Client: The target is thioredoxin from Pseudomonadota: MSSTESSPYAHPGPSQAEVQALAGDTVLEFGTGWCGYCRAAQPLIAEALQAHPGLRHLKVEDGSGRPLGRAFRVKLWPTLVVLRDGQEIARVVRPGSTADVGQALAALAG

The starting minibinder is: DRLAEAVRAVYAENRPIFERQERRIERHYRELRRESGGRPSEEDLDEVLLDYERLFDNMRYMVRQRLRQ

Here is the predicted structure of the unmutated complex.
């Protein structure tokens, strides 16, 4: 595929039940397109993900009336939640560097 | 006043975004009131107020970036 990574945050996103049913490894990224912190984090996240080709990356819009972010108790954007077989094993809130994202993704090696 | 100018500029440049989010937050509040029979819980109110906190937090970020220009 020719796309360059910075896809929009989905609305609607998956339900909590759909997330809990995901097999394998996933990173959920919560945020919104208008959020400056989210935009600043996009190149950092993209770089960190280059070390994890094939990792499922779901970008989910959060905010008013968005239930999934609430289910994961998301407060600040962006928040990345690392899942294995639908279960959270790590998260990072408002990463400031590629290393911050990479550290959360390192949980997948365990 | 350079700070006040930056704040006004950020608001003016992002007014459609802020107004859209305010309307979505108000809609969310009305839904919570309807679902609760007019008596939303403290947790419901905290959810709605958190949405405003997020909006203001983003404004803070934008102002900081502008002051760094």

All structures and effects on binding here are computed estimates, untested by experiment.

Is Gln21→Ile in the binder harmful or helpful?

Consultant: Neither, the predictions suggest. The edit replaces an amide on helix 1 with a hydrophobic branch, but neither version docks reliably, so there are no contacts to compare. The starting design remains the running best.

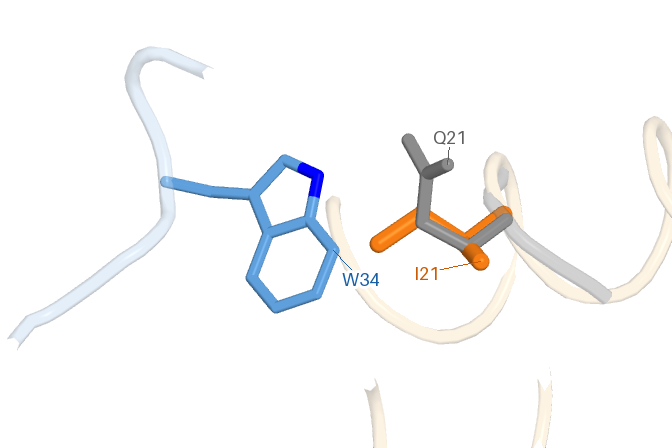
Gln21→Ile beside target Trp34, with the old side chain gray, the new one orange and the target blue. Each close-up shows one of several predicted models, with close polar atoms joined by dashes; the text counts only contacts that most of the models share.

Client: Suppose Leu50→Asn, Asp57→His and Arg60→Lys were present. Would this be a poorer binder?

Consultant: Yes, a poorer one is predicted. All three lie on helix 2. With no dependable placement before or after, contacts cannot explain the decline, and no single edit can be blamed. All are dropped.

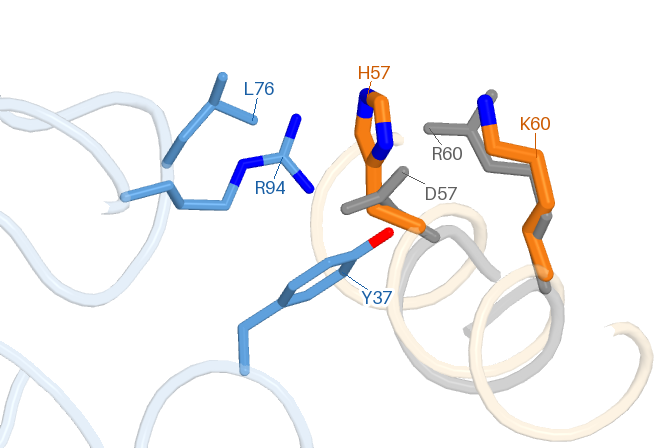
Asp57→His and Arg60→Lys with target Tyr37, Leu76 and Arg94.

Client: Is Glu53→Ala with Tyr61→Phe a neutral change for binding?

Consultant: Yes, neutral as modeled. The start offers no reliable contacts for comparison. In this helix 2 variant, Phe61 rests against target Gly36 and Tyr37, while Ala53 makes no consistent contact. Neither edit is kept.

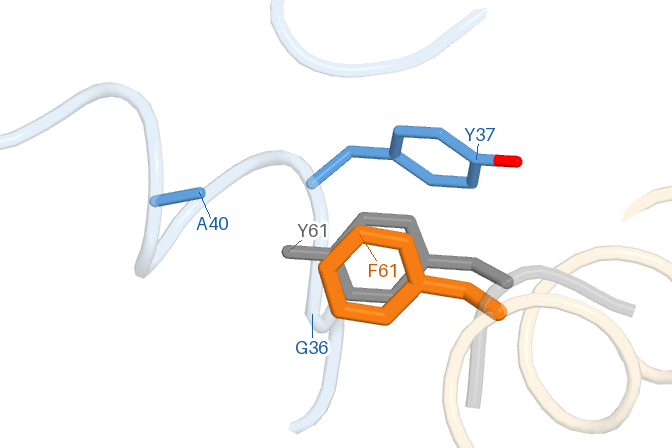
Tyr61→Phe with target Gly36, Tyr37 and Ala40.

Client: How would you describe the impact of Asp51→Gln on binding?

Consultant: Negligible, by prediction. This helix 2 side chain grows longer and loses its charge, but the binder's placement stays uncertain. The running best is unchanged.

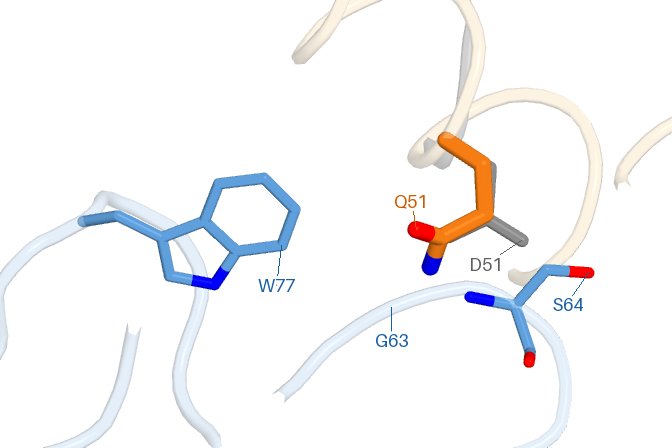
Asp51→Gln with target Gly63, Ser64 and Trp77.

Client: Arg24→Glu with His28→Tyr would impair recognition of the target. True?

Consultant: Not true; recognition is expected to improve. The previously unsettled binder now has a defined position. On helix 1, Tyr28 lies against the target loop at Ser64 and Gly65, and Glu24 grazes target Arg66. A broad ring may suit the backbone that such small residues leave exposed, though the edits' effects cannot be separated. Both enter the running best.

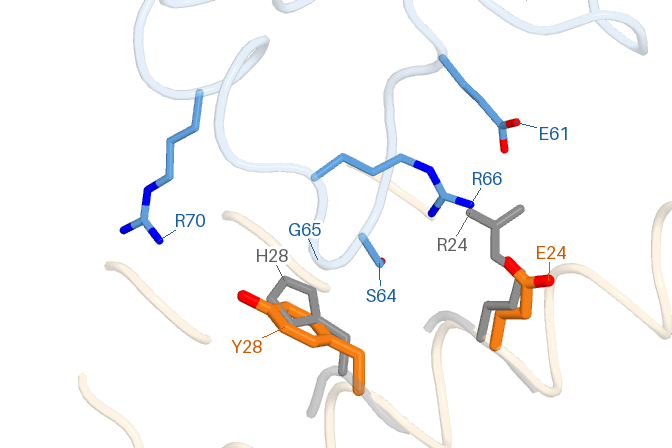
His28→Tyr and Arg24→Glu with target Glu61, Ser64, Gly65, Arg66 and Arg70.

Client: Is the Leu55→Trp variant an improvement over the running best?

Consultant: No, it's a predicted step backward. Leu55 on helix 2 nestles against target Trp34, and with tryptophan there the docking becomes uncertain. The space probably cannot take so large a side chain. Leucine stays.

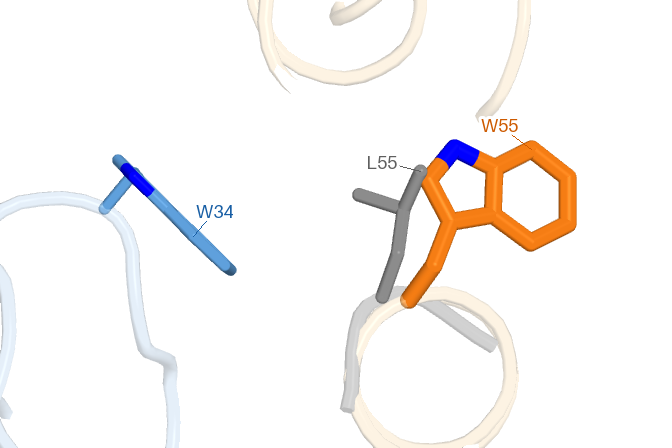
Leu55→Trp with target Trp34.

Client: Is Arg54→Leu with Tyr61→Lys harmful or helpful?

Consultant: Very harmful, according to the predictions. Binder Arg54 forms a salt bridge with target Asp62, hydrogen bonds to the backbone of Val74 and Lys75, and leans on Lys75 and Trp77. Binder Tyr61 covers target Gly36 and Tyr37. The variant has no reliable placement. Leucine cannot supply arginine's polar bonds, and lysine lacks tyrosine's flat face, so either loss could matter. Both edits are discarded.

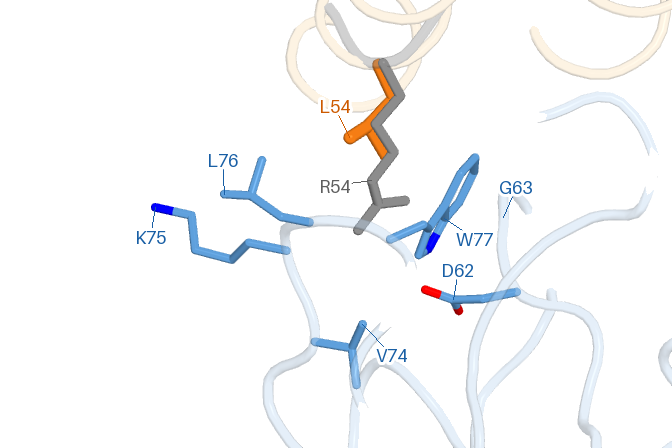
Arg54→Leu laid onto the earlier design's pose, with target Asp62, Gly63, Val74, Lys75, Leu76 and Trp77.

Client: Suppose Asn58→Leu were present. Would binding be poorer?

Consultant: Yes, far poorer in the models. Asn58 on helix 2 hydrogen bonds to the backbone of target Trp34 and Gly36 and fits against Trp34 and Cys35. With leucine, no clear docking remains. It is similar in size but nonpolar, which suggests that the amide's bonds are what count. Asn58 is retained.

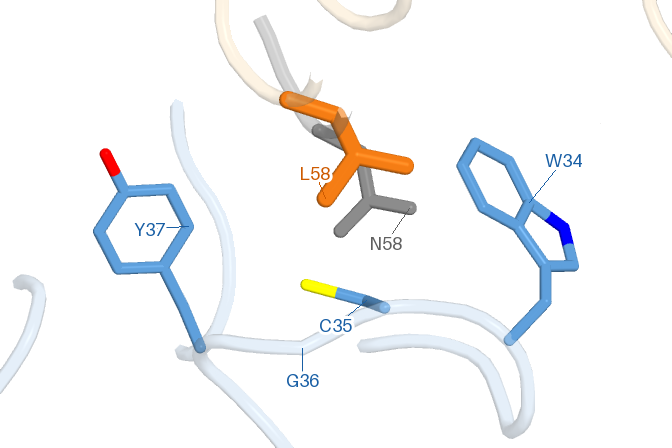
Asn58→Leu with target Trp34, Cys35, Gly36 and Tyr37.

Client: Is Asp51→Asn combined with Asn58→Leu a neutral change?

Consultant: No, it's predicted to be strongly detrimental. Binder Asp51 touches target Gly63 and Ser64, hydrogen bonding to the serine's side chain and backbone. With both edits, the placement is again uncertain. Asn58→Leu alone does similar damage, so this says little about position 51. Neither is adopted.

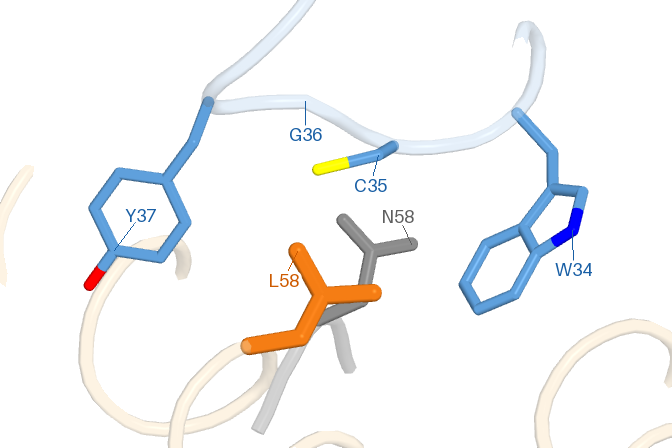
Asn58→Leu in the paired variant, with target Trp34, Cys35, Gly36 and Tyr37.

Client: How would you describe the impact of Glu47→His?

Consultant: Positive, going by the models. Glu47 on helix 2 lies against target Arg70 and forms a salt bridge with it. Histidine keeps the packing and makes a hydrogen bond instead. Its ring may fit the arginine well enough to outweigh the lost charge pair. His47 joins the running best.

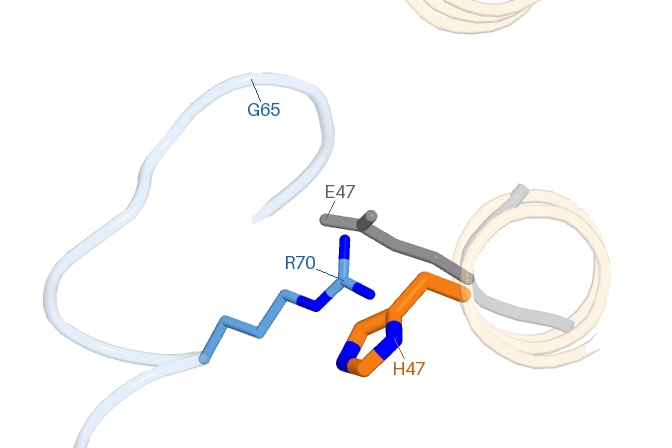
Glu47→His with target Gly65 and Arg70.

Client: Tyr28→Phe would impair recognition. True?

Consultant: True, predicted recognition is impaired. Both rings cover target Ser64 and Gly65, but in the running best the tyrosine also hydrogen bonds to target Arg70. Phenylalanine loses that bond, and binder Glu43 stops packing against Arg70. The hydroxyl seems to help hold the arginine in place, and Tyr28 stays.

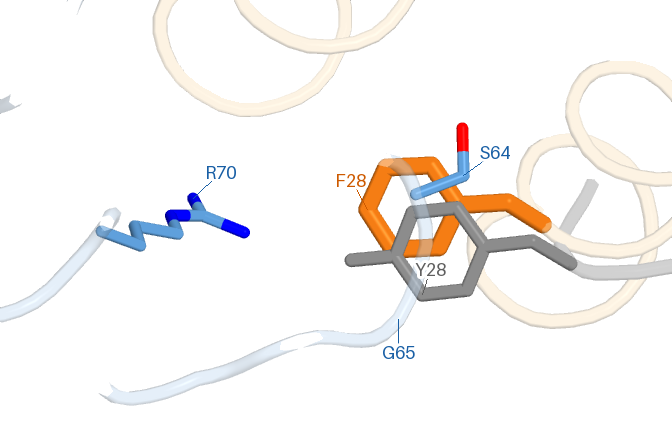
Tyr28→Phe with target Ser64, Gly65 and Arg70.

Client: Is Asp51→Gln, made on the present running best, an improvement?

Consultant: Yes, a predicted improvement, and it is kept. Glutamine preserves the contact with target Gly63 and Ser64 and the bond to the serine's backbone, but loses the bond to its side chain. At target Arg70, binder His47 loses its hydrogen bond and Glu43 its packing. These contacts don't explain the gain. The same edit is neutral in the starting design, so its value appears to depend on the surrounding interface.

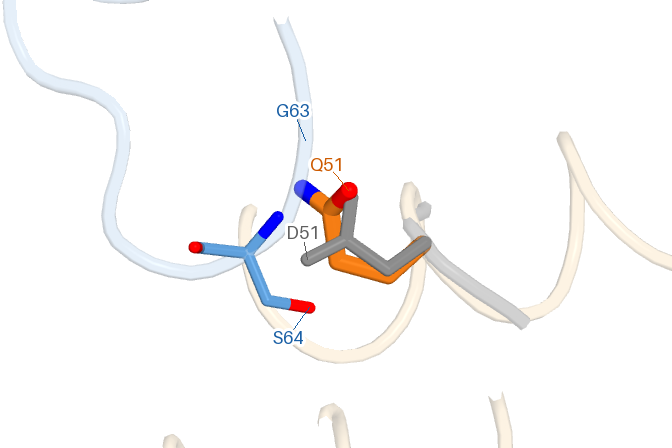
Asp51→Gln with target Gly63 and Ser64.

Client: Is Glu43→Asp harmful or helpful?

Consultant: Neither, as computed. Both acids on helix 2 form a salt bridge with target Arg70, and Asp43 adds a hydrogen bond through its own backbone. The shared charge may matter more than side chain length. Glu43 remains.

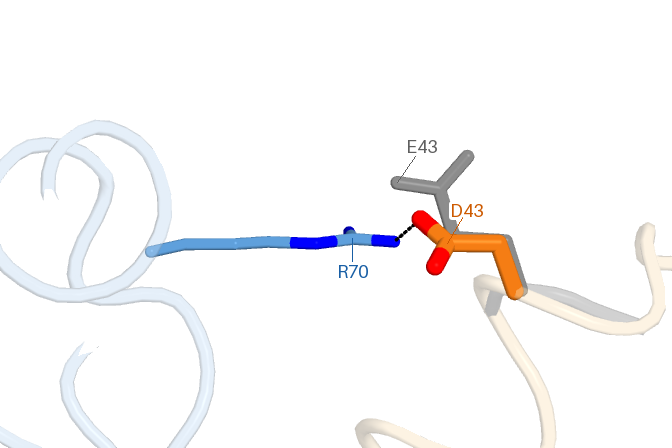
Glu43→Asp with target Arg70.

Client: Suppose Gln21→Glu, Leu49→Ile and Met62→Glu were present. Would this be a poorer binder?

Consultant: No, a better one is expected. Glu21 keeps glutamine's contact with target Trp34 and adds a hydrogen bond, presumably to the indole NH. On helix 2, Met62 only brushes target Gly36 and Arg39, whereas Glu62 forms a salt bridge with Arg39. Binder position 49 has no lasting target contact either way. The new polar contacts are plausible contributors, but this variant isolates neither. All three edits carry forward.

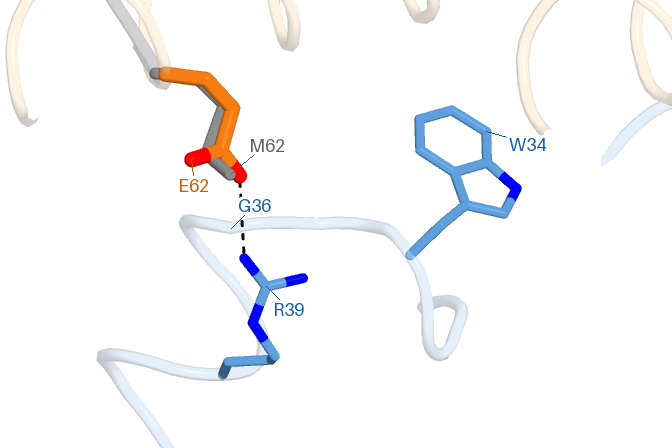
Met62→Glu with target Trp34, Gly36 and Arg39.

Client: Is Glu43→Asp a neutral change in this new setting?

Consultant: Yes, neutral by prediction. Binder Glu43 now only skims target Arg70, and aspartate forms a salt bridge with it. That brings no evident benefit, perhaps because other binder residues already engage the arginine. The edit is left out.

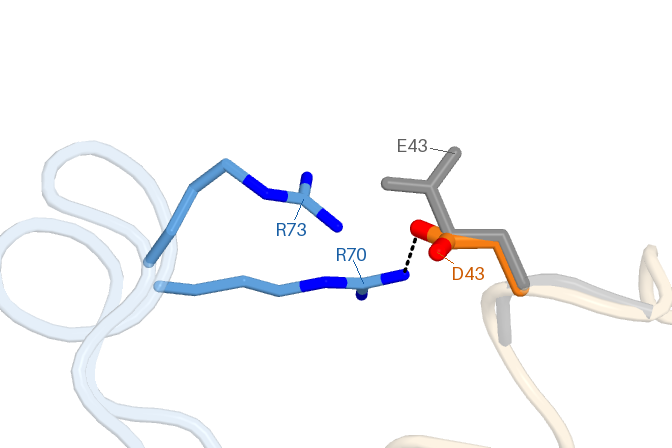
Glu43→Asp with target Arg70 and Arg73.

Client: How would you describe the impact of Glu62→Leu?

Consultant: Negligible, the models indicate. The salt bridge with target Arg39 gives way to a glancing touch. The bridge therefore looks dispensable, which hints that the earlier gain from three edits arises elsewhere, possibly at binder Glu21. The running best keeps Glu62.

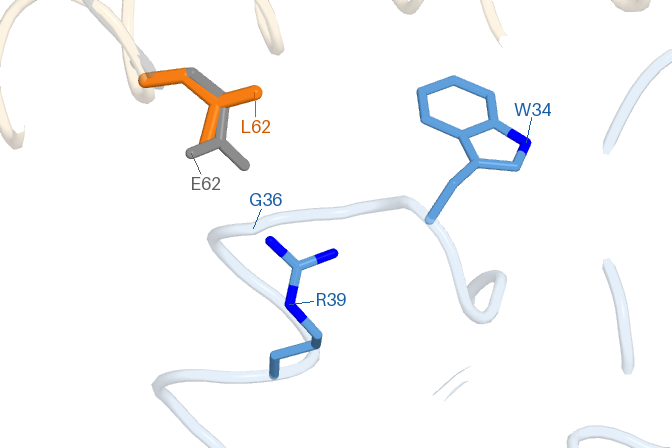
Glu62→Leu with target Trp34, Gly36 and Arg39.

Client: Tyr61→Phe would impair recognition. True?

Consultant: Not true; predicted recognition stays steady. Either ring sits against target Gly36 and Tyr37, so the hydroxyl seems unnecessary here, unlike at binder position 28. Tyr61 stays.

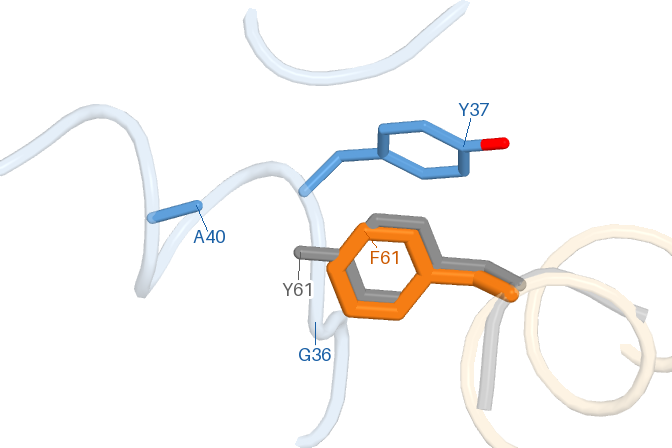
Tyr61→Phe with target Gly36, Tyr37 and Ala40.

Client: Which design is best overall?

Consultant: The one carrying Gln21→Glu, Arg24→Glu, His28→Tyr, Glu47→His, Leu49→Ile, Asp51→Gln and Met62→Glu. Its predicted binding is far better than the start's, and its interface is modeled with confidence.

Its sequence is: DRLAEAVRAVYAENRPIFEREEREIERYYRELRRESGGRPSEEDLDHVILQYERLFDNMRYEVRQRLRQ

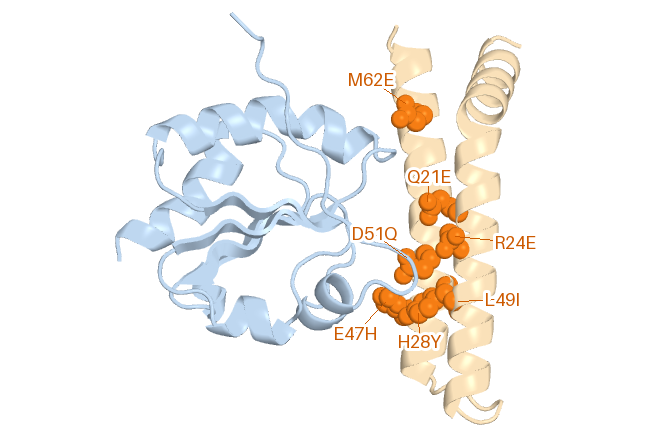
The final complex, with the target pale blue, the binder pale orange and side chains that differ from the start as orange spheres.

Client: What does this target want from a binder?

Consultant: The predictions favor polar side chains that reach the target's backbone: asparagine at 58 for target Trp34 and Gly36, glutamine at 51 for target Ser64, and arginine at 54 for target Val74 and Lys75. That arginine also pairs with target Asp62, though its contribution is never isolated.

Around target Trp34, the favored design places Ile17, Leu55 and a hydrogen bonding Glu21. Target Arg70 is met by binder Tyr28, His47 and Asp44, while binder Leu50 rests on target Lys75 and binder Asp57 pairs with target Arg94. The binder tolerates either acid at 43, tyrosine or phenylalanine at 61, and glutamate or leucine at 62.

The predictions argue against leucine at 58, tryptophan at 55, losing the hydroxyl at 28, and combining Arg54→Leu with Tyr61→Lys. They also show that an added salt bridge need not improve a design.